The starting design is a 113-residue nanobody (VHH) that sits across helices and neighbouring loops of its target, a methylated-DNA--protein-cysteine methyltransferase from Bacteroidota.

Target sequence: MVITHIETPLGKMRAAATDEGICLFDFEGRRMMDKIMNRLQAHAGEEIEEGEHFHFKTLEKQINEYFNGERKEFDLPLHLIGTAFQKKVWEGLLTIPYGETRSYKQQSIFLGDVKAIRAVAGANGENGIAIIVPCHRVIGENGNLTGYGGGLPKKKWLLEHEAKHSGKGQGLLFN

Starting design: QVQLVESGGGLVQPGRSLRLSCAASGYSFSVHVMAWYRQAPGKQRELVASIFGSGSTNYADSVKGRFTISRDNGKNTVYLQMNSLKPEDTAVYYCNVYGTDYWGQGTQVTVSS

The two are predicted to dock like this:
């Protein structure tokens, strides 16, 4: 497992990869980064060091296309590292289309357990692959943004960016 | 780009079995929810089955106990085993990456005596 940093319009992001795929892509200074890194460290069983990987080149290309409004779907290998429940929640996030949103309740229903809303919200917050695994697309029942590891301004920006380029939400505003 | 190619359709008698395959593009689908849909003439396309990367499955009530969705992540392939086929199962069957516009071309399944 190797790490690098990628500059984006929303700031510097940390990325990690295994040969299987990208296992981390998240904002530097996000809330609970240490918890996410501890999970990755435990999986690796060794020191995680800066290095090069082919997956980083693909990631950088596709994320630049995303920020330019040119990419709506990501086409790169992902390595989800977490509990079975976390991975199921994150796989469920990947079903939320570009420019669309889902409530926490709707996500829990999709996953087959409407009473797991708090656990689903917890797993969303522990997603280490921002943007590509789209936890920013999950909002409150009333449309409130509620929370985001990178902060609500970044969540709002991502939602408005996608709405603008999807052709669905000209002039949509998120609170 | 994601490409999906279905195969394994055909004409079969009621009560027989078919196995559909959907070969996906050259990157790993291990984390994606994959789905089979079908569309009968004059009807809307309907979800038949879905499978999470982690292996959790869902089925339409009309196929529960008869159809089994499975995947081989090493081959980037998803399968639909269709047992005890009925005339009502006659449709074009489509593979889809759930929640996206990525669809296969479809494969015809015809169940008739």
């Amino acid at each position: 497992m190797v790490i690098t940093h990628i500059e984006t319009p929303l700031g510097k992001m940390r990325a990690a990869a295994t040969d299987e795929g990208i296992c981390l892509f998240d904002f530097e200074g996000r809330r609970m980064m240490d918890k996410i890194m501890n999970r990755l460290q435990a999986h690796a069983g060794e020191e995680i060091e800066e290095g090069e990987h082919f997956h980083f080149k693909t990631l950088e290309k596709q994320i630049n296309e995303y920020f330019n409004g040119e990419r709506k779907e990501f086409d790169l290998p992902l390595h989800l590292i977490g509990t079975a429940f976390q991975k199921k929640v994150w796989e469920g996030l990947l079903t939320i289309p570009y420019g669309e949103t889902r409530s926490y309740k709707q996500q829990s229903i999709f996953l087959g357990d409407v009473k797991a809303i708090r656990a689903v919200a917890g797993a969303n917050g522990e997603n280490g692959i921002a943007i590509i695994v789209p936890c920013h697309r999950v909002i409150g029942e009333n449309g409130n943004l509620t929370g985001y590891g990178g902060g609500l301004p970044k969540k709002k920006w991502l939602l408005e960016h996608e709405a603008k380029h999807s052709g669905k939400g000209q002039g949509l505003l998120f609170n | 780009q994601v490409q999906l190619v279905e195969s394994g359709g055909g004409l079969v008698q009621p009560g027989r079995s078919l196995r559909l395959s959907c070969a996906a593009s050259g990157y790993s689908f291990s984390v994606h929810v994959m789905a089979w849909y079908r569309q009968a003439p004059g009807k809307q396309r309907e979800l038949v089955a879905s499978i999470f990367g982690s292996g959790s499955t869902n089925y339409a009530d009309s196929v529960k106990g008869r159809f089994t969705i499975s995947r081989d992540n090493g081959k980037n392939t998803v399968y639909l085993q269709m047992n005890s086929l009925k005339p009502e199962d006659t449709a074009v069957y489509y593979c889809n990456v759930y929640g996206t516009d990525y669809w296969g071309q479809g494969t015809q399944v015809t169940v008739s005596s």

Nothing here is measured in the lab: the structures and the effect of each swap are computer predictions. Numbering runs sequentially along each chain and follows no antibody scheme.

In the binder's CDR1, V31 nestles among target L78, L80 and L94, while Y27 meets target D75 and V33 meets target T95. In CDR2, F52 lies against target K88, E91, F110 and L111, and G53 and S54 hydrogen-bond to target E91. In CDR3, Y98 rests on target T95 and F110, and T100 and Y102 touch target E73. This design is the first running best, and all swaps are in the binder.

## Trial 1: S54->D + Y98->F

S54 hydrogen-bonds to target E91, and Y98 contacts target T95 and F110. The variant is predicted to be a far weaker binder than the running best, so it is dropped. It cannot be placed reliably on the target. An aspartate may repel E91, but the two swaps cannot be judged separately.

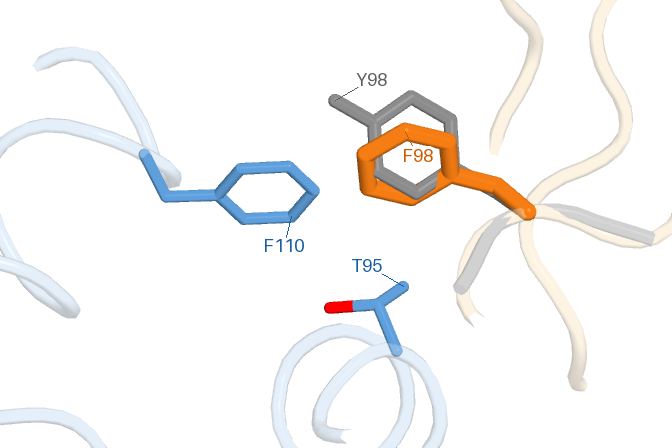
Y98->F, laid onto the earlier design's pose, is shown with the old side chain in gray, the new one in orange, and target T95 and F110 in blue. Dashes in these pictures mark polar contacts in a single prediction; the discussion ignores those that don't recur across predictions.

## Trial 2: V33->A + Y102->R

V33 touches target T95, and Y102 touches target E73. The likely effect of the pair is that modelled binding gets much weaker, and neither swap is kept. No dependable binding arrangement emerges. Alanine may leave a gap over T95, though the arginine could also be responsible.

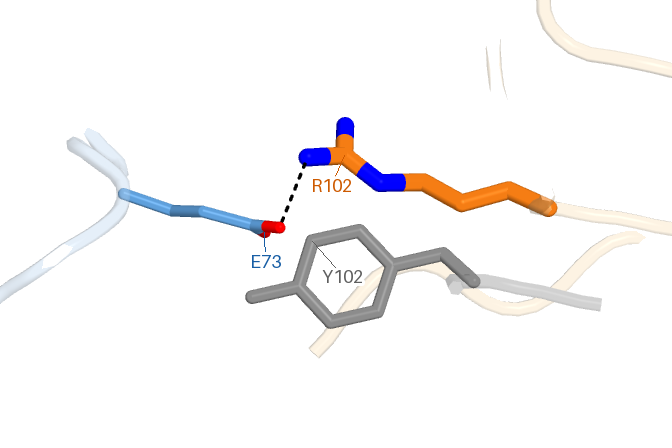
Y102->R is shown with target E73.

## Trial 3: G53->S

G53 bonds to target E91 through its backbone. It would seem that the swap leaves predicted affinity about where it was, so the running best stands.

S53 keeps the backbone bond and adds a side-chain bond to E91, but binder S54 loses its bonds to that residue, which suggests an even trade. Elsewhere, binder V33 gains contact with E91 and V31 loses target L94. Binder D101 gains a backbone bond to target E73, at the cost of bringing like charges together.

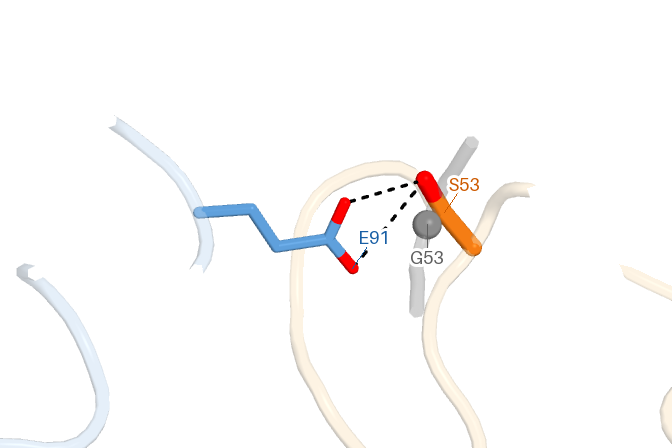
G53->S is shown with target E91.

## Trial 4: Y102->L

Y102, in CDR3, leans on target E73. With leucine there, the modelled complex holds about as well as before, and the swap is not carried forward. L102 makes no lasting contact with the target, so the ring's contact with E73 probably contributes little.

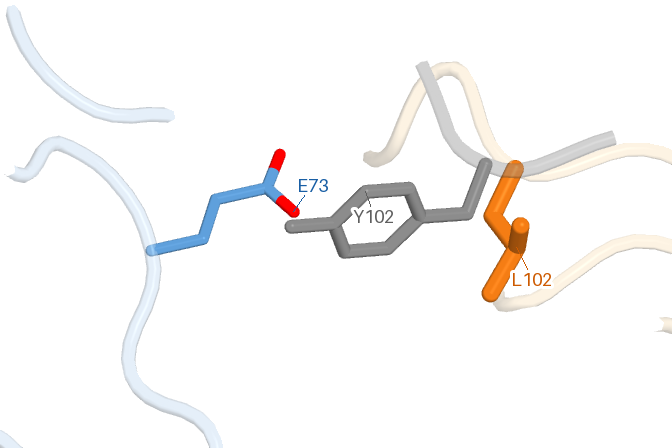
Y102->L is shown with target E73.

## Trial 5: G53->K

G53, backbone-bonded to target E91, becomes a long, positive residue. This variant is computed to bind far more weakly than the running best and is set aside. Its position on the target is uncertain. Lysine could in principle pair with E91, but a site that accepts glycine or serine may have no room for it.

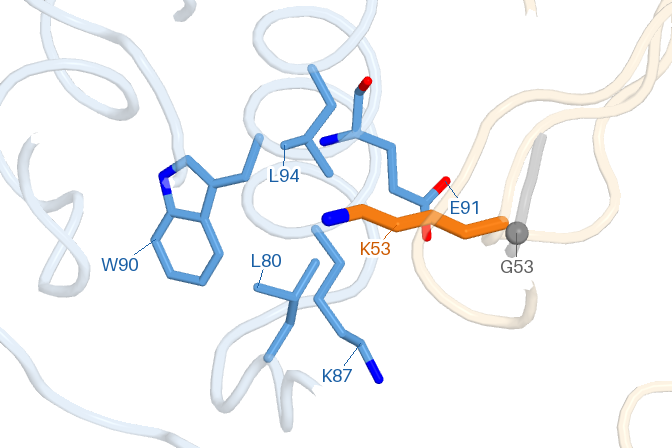
G53->K, laid onto the earlier design's pose, is shown with target L80, K87, W90, E91 and L94.

## Trial 6: Y98->E

Y98, in CDR3, spans target T95 and F110. The expected effect of the swap is that binding gets stronger, and the variant becomes the running best. E98 still touches T95 but no longer F110, and forms no new bond. The contacts do not explain the gain, although a flexible side chain may fit here more easily than a ring.

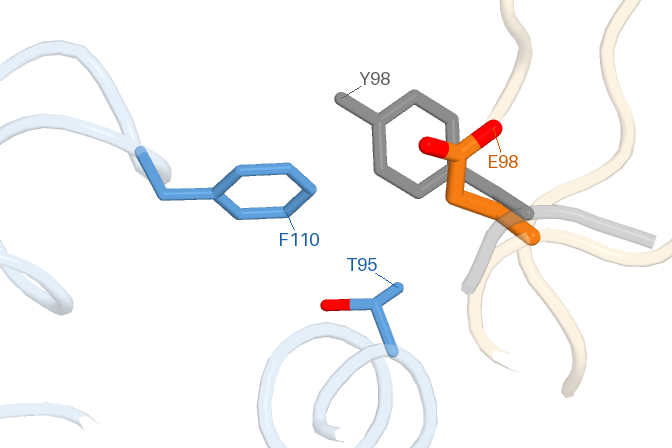
Y98->E is shown with target T95 and F110.

## Trial 7: G53->S

Serine again replaces the glycine that bonds to target E91, now with E98 in the binder. The swap appears to leave computed affinity roughly unchanged, and G53 stays. As before, S53 adds a side-chain bond to E91 while binder S54 gives up its own, and binder V31 loses target L94. The two serines seem to compete for one partner.

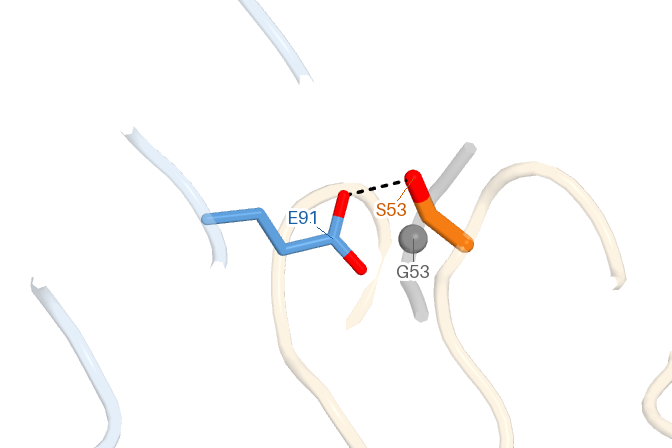
G53->S is shown beside target E91.

## Trial 8: V31->T + G99->P

V31 sits among target L78, L80 and L94, while G99, in CDR3, only grazes target T95 and P97. Owing to these swaps, the predicted complex weakens sharply, and both are discarded. There is no trustworthy structure to inspect. Threonine would bring a hydroxyl into a greasy patch, and proline could distort CDR3, so either may be the cause.

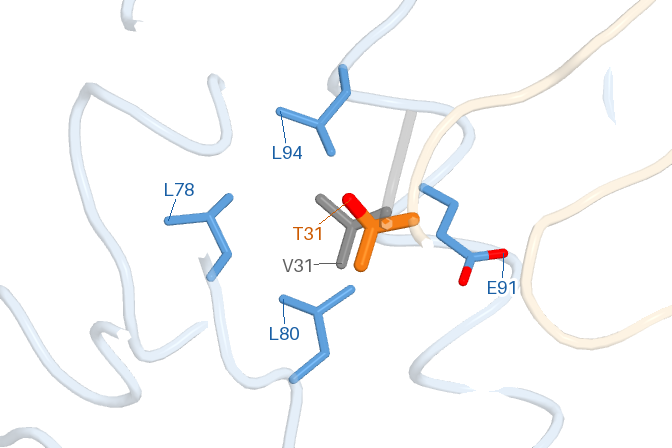
V31->T is shown with target L78, L80, E91 and L94.

## Trial 9: H32->R + S56->D

H32, in CDR1, brushes target L94, and S56, in CDR2, rests against target K88. The variant is predicted to be a stronger binder than the running best and takes its place.

R32 hydrogen-bonds to the backbone of target F74, and D56 adds a salt bridge to the existing contact with K88. Arginine has the reach to donate a bond to the target's backbone, and aspartate complements lysine's charge. Either or both could account for the gain.

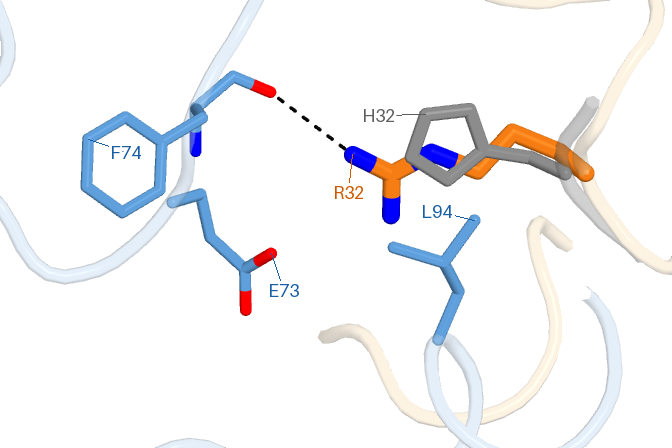
H32->R is shown with target E73, F74 and L94.

## Trial 10: R32->M + F52->L

R32 bonds to the backbone of target F74, and F52 contacts target K88, E91, F110 and L111. The predicted effect is that binding gets much weaker, so R32 and F52 remain. The variant settles into no convincing position. Methionine cannot donate arginine's hydrogen bond and leucine covers less surface than phenylalanine, and both losses may matter.

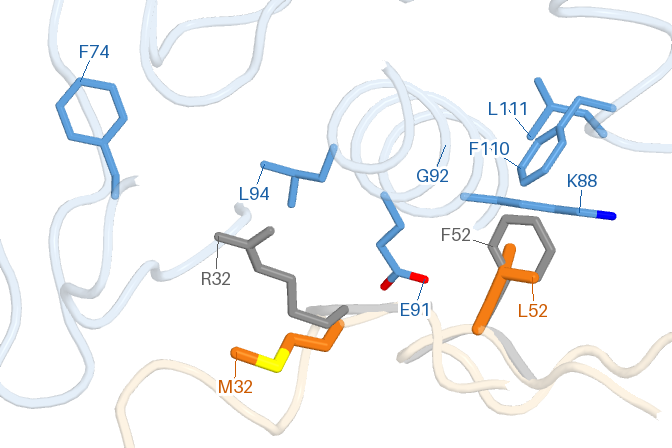
R32->M + F52->L, laid onto the earlier design's pose, is shown with target F74, K88, E91, G92, L94, F110 and L111.

## Trial 11: T57->A + D101->S

Neither T57, in CDR2, nor D101, in CDR3, touches the target consistently. It would seem that the pair leaves predicted affinity higher, and both swaps join the running best.

S101 bonds to target E73 through backbone and side chain, while A57 remains out of contact. Binder V31 loses target L94, and binder S54 loses its backbone bond to target E91. Replacing an acid with a hydrogen-bond donor near E73 is a plausible reason for the gain, but A57 may also contribute.

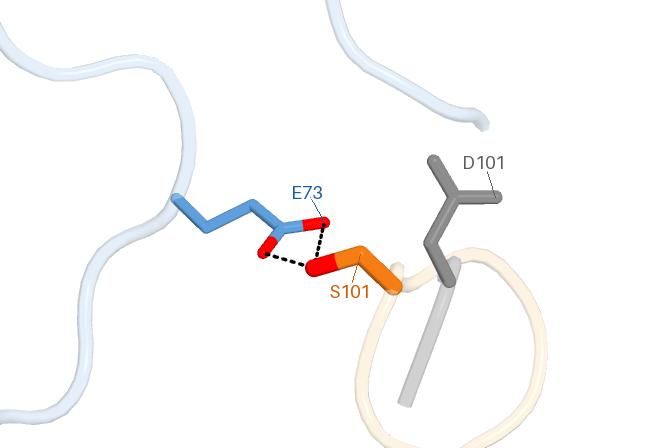
D101->S is shown with target E73.

## Trial 12: F52->V + Y102->L

F52 covers target K88, E91, F110 and L111, while Y102 now only skims target E73 and D75. Owing to the pair, the modelled complex weakens greatly, and the running best is unchanged. V52 scarcely reaches E91, and L102 has only faint contact with E73. Since Y102->L alone makes little difference in trial 4, albeit in an earlier design, losing the F52 ring is the likelier cause.

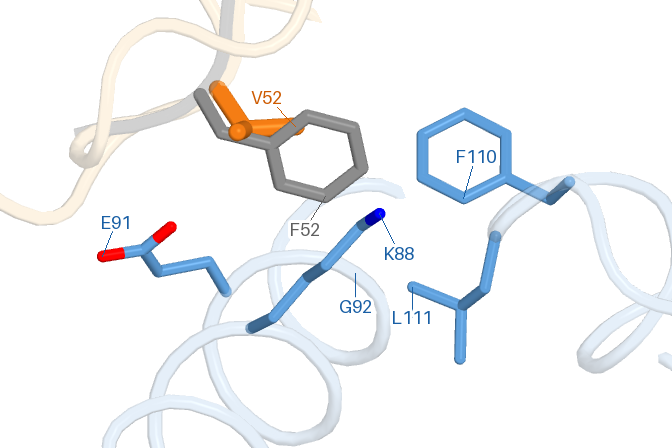
F52->V is shown with target K88, E91, G92, F110 and L111.

## Trial 13: V31->K

V31 lies against target L78 and L80. The lysine variant is expected to be a weaker binder than the running best and is not kept. K31 forms a salt bridge with target E20 and still touches L80, but loses L78. The new charge pair apparently does not repay the loss of a snug nonpolar fit.

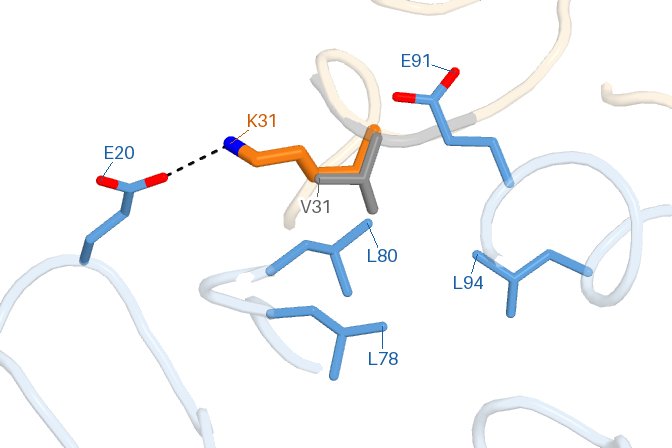
V31->K is shown with target E20, L78, L80, E91 and L94.

## Trial 14: S28->T + E98->K

S28, in CDR1, has no regular partner on the target, and E98 touches target T95. The likely effect is that modelled binding gets neither stronger nor weaker, so S28 and E98 stay. T28 is also out of contact, while K98 touches target T95 and F110. Unless the swaps offset each other, the sign of the charge at position 98 seems unimportant.

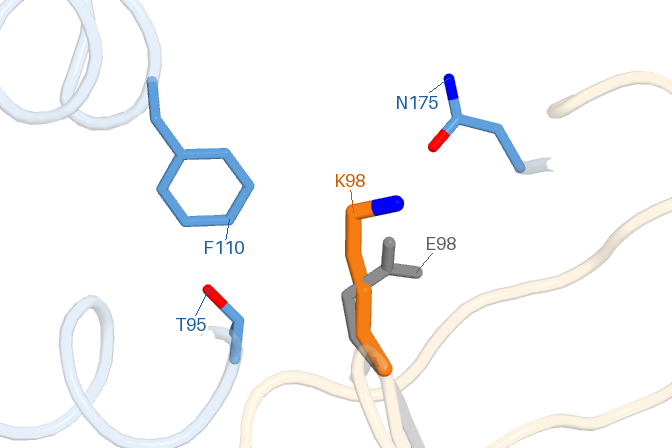
E98->K is shown with target T95, F110 and N175.

## Trial 15: Y27->I + G99->D

Y27 rests on target D75, and G99 makes glancing contact with target E73, T95 and P97. The pair appears to leave predicted affinity far lower and is rejected.

I27 loses D75, while D99 presses on T95 and P97 and forms a salt bridge with target R102. Binder S28 gains a bond to the backbone of target L78, and binder Y102 gains one to target E73. Target L94 regains contact with binder V31 but loses binder R32. The missing ring, or crowding where glycine was, may outweigh the new contacts, which alone do not explain the drop.

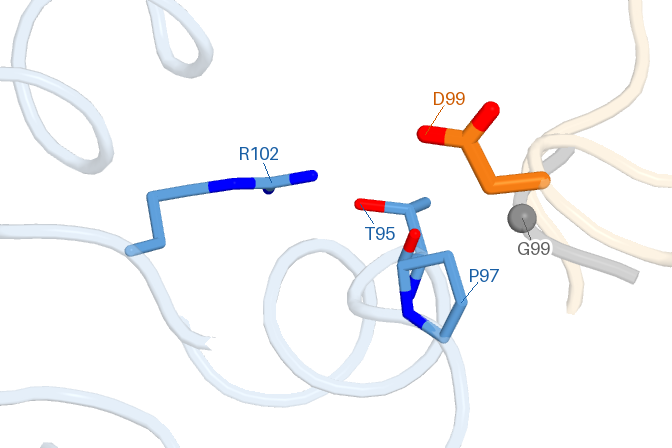
G99->D is shown with target T95, P97 and R102.

## The final design and what the target wants

The overall best comes from trial 11 and carries H32->R + S56->D + T57->A + Y98->E + D101->S. It is predicted to bind far more strongly than the starting design, and its interface is modelled with confidence.

Final design: QVQLVESGGGLVQPGRSLRLSCAASGYSFSVRVMAWYRQAPGKQRELVASIFGSGDANYADSVKGRFTISRDNGKNTVYLQMNSLKPEDTAVYYCNVEGTSYWGQGTQVTVSS

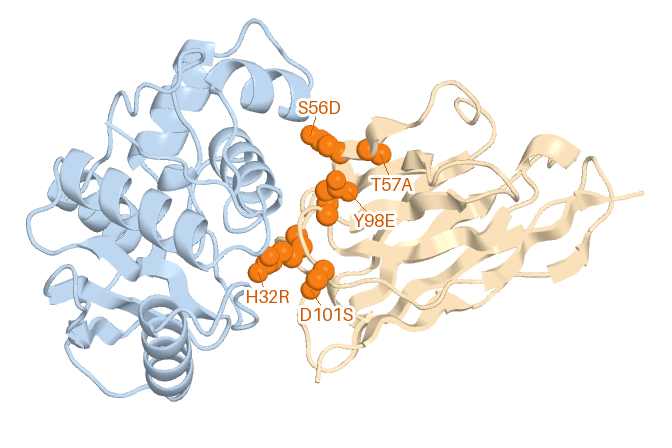
The whole final complex is shown with the target in pale blue, the binder in pale orange, and side chains that differ from the start as orange spheres.

The predictions favor a nonpolar core: a compact hydrophobic residue at binder position 31 against target L78 and L80, and an aromatic ring at binder position 52 across target K88, E91, F110 and L111. Around it they favor matched polar partners, with binder R32 reaching the backbone of target F74, binder D56 pairing with target K88, and binder S101 bonding to target E73. Each of those three is supported only by paired swaps. Binder position 53, beside target E91, does best when small, and position 98, over target T95, suits a flexible side chain, apparently of either charge.

The predictions argue against lysine at binder positions 31 or 53, and against shrinking F52. On weaker evidence from paired swaps, they favor keeping binder Y27, V33 and G99 and avoiding an acid at position 54. An added salt bridge or hydrogen bond does not by itself improve predicted binding when existing contacts are lost along the way.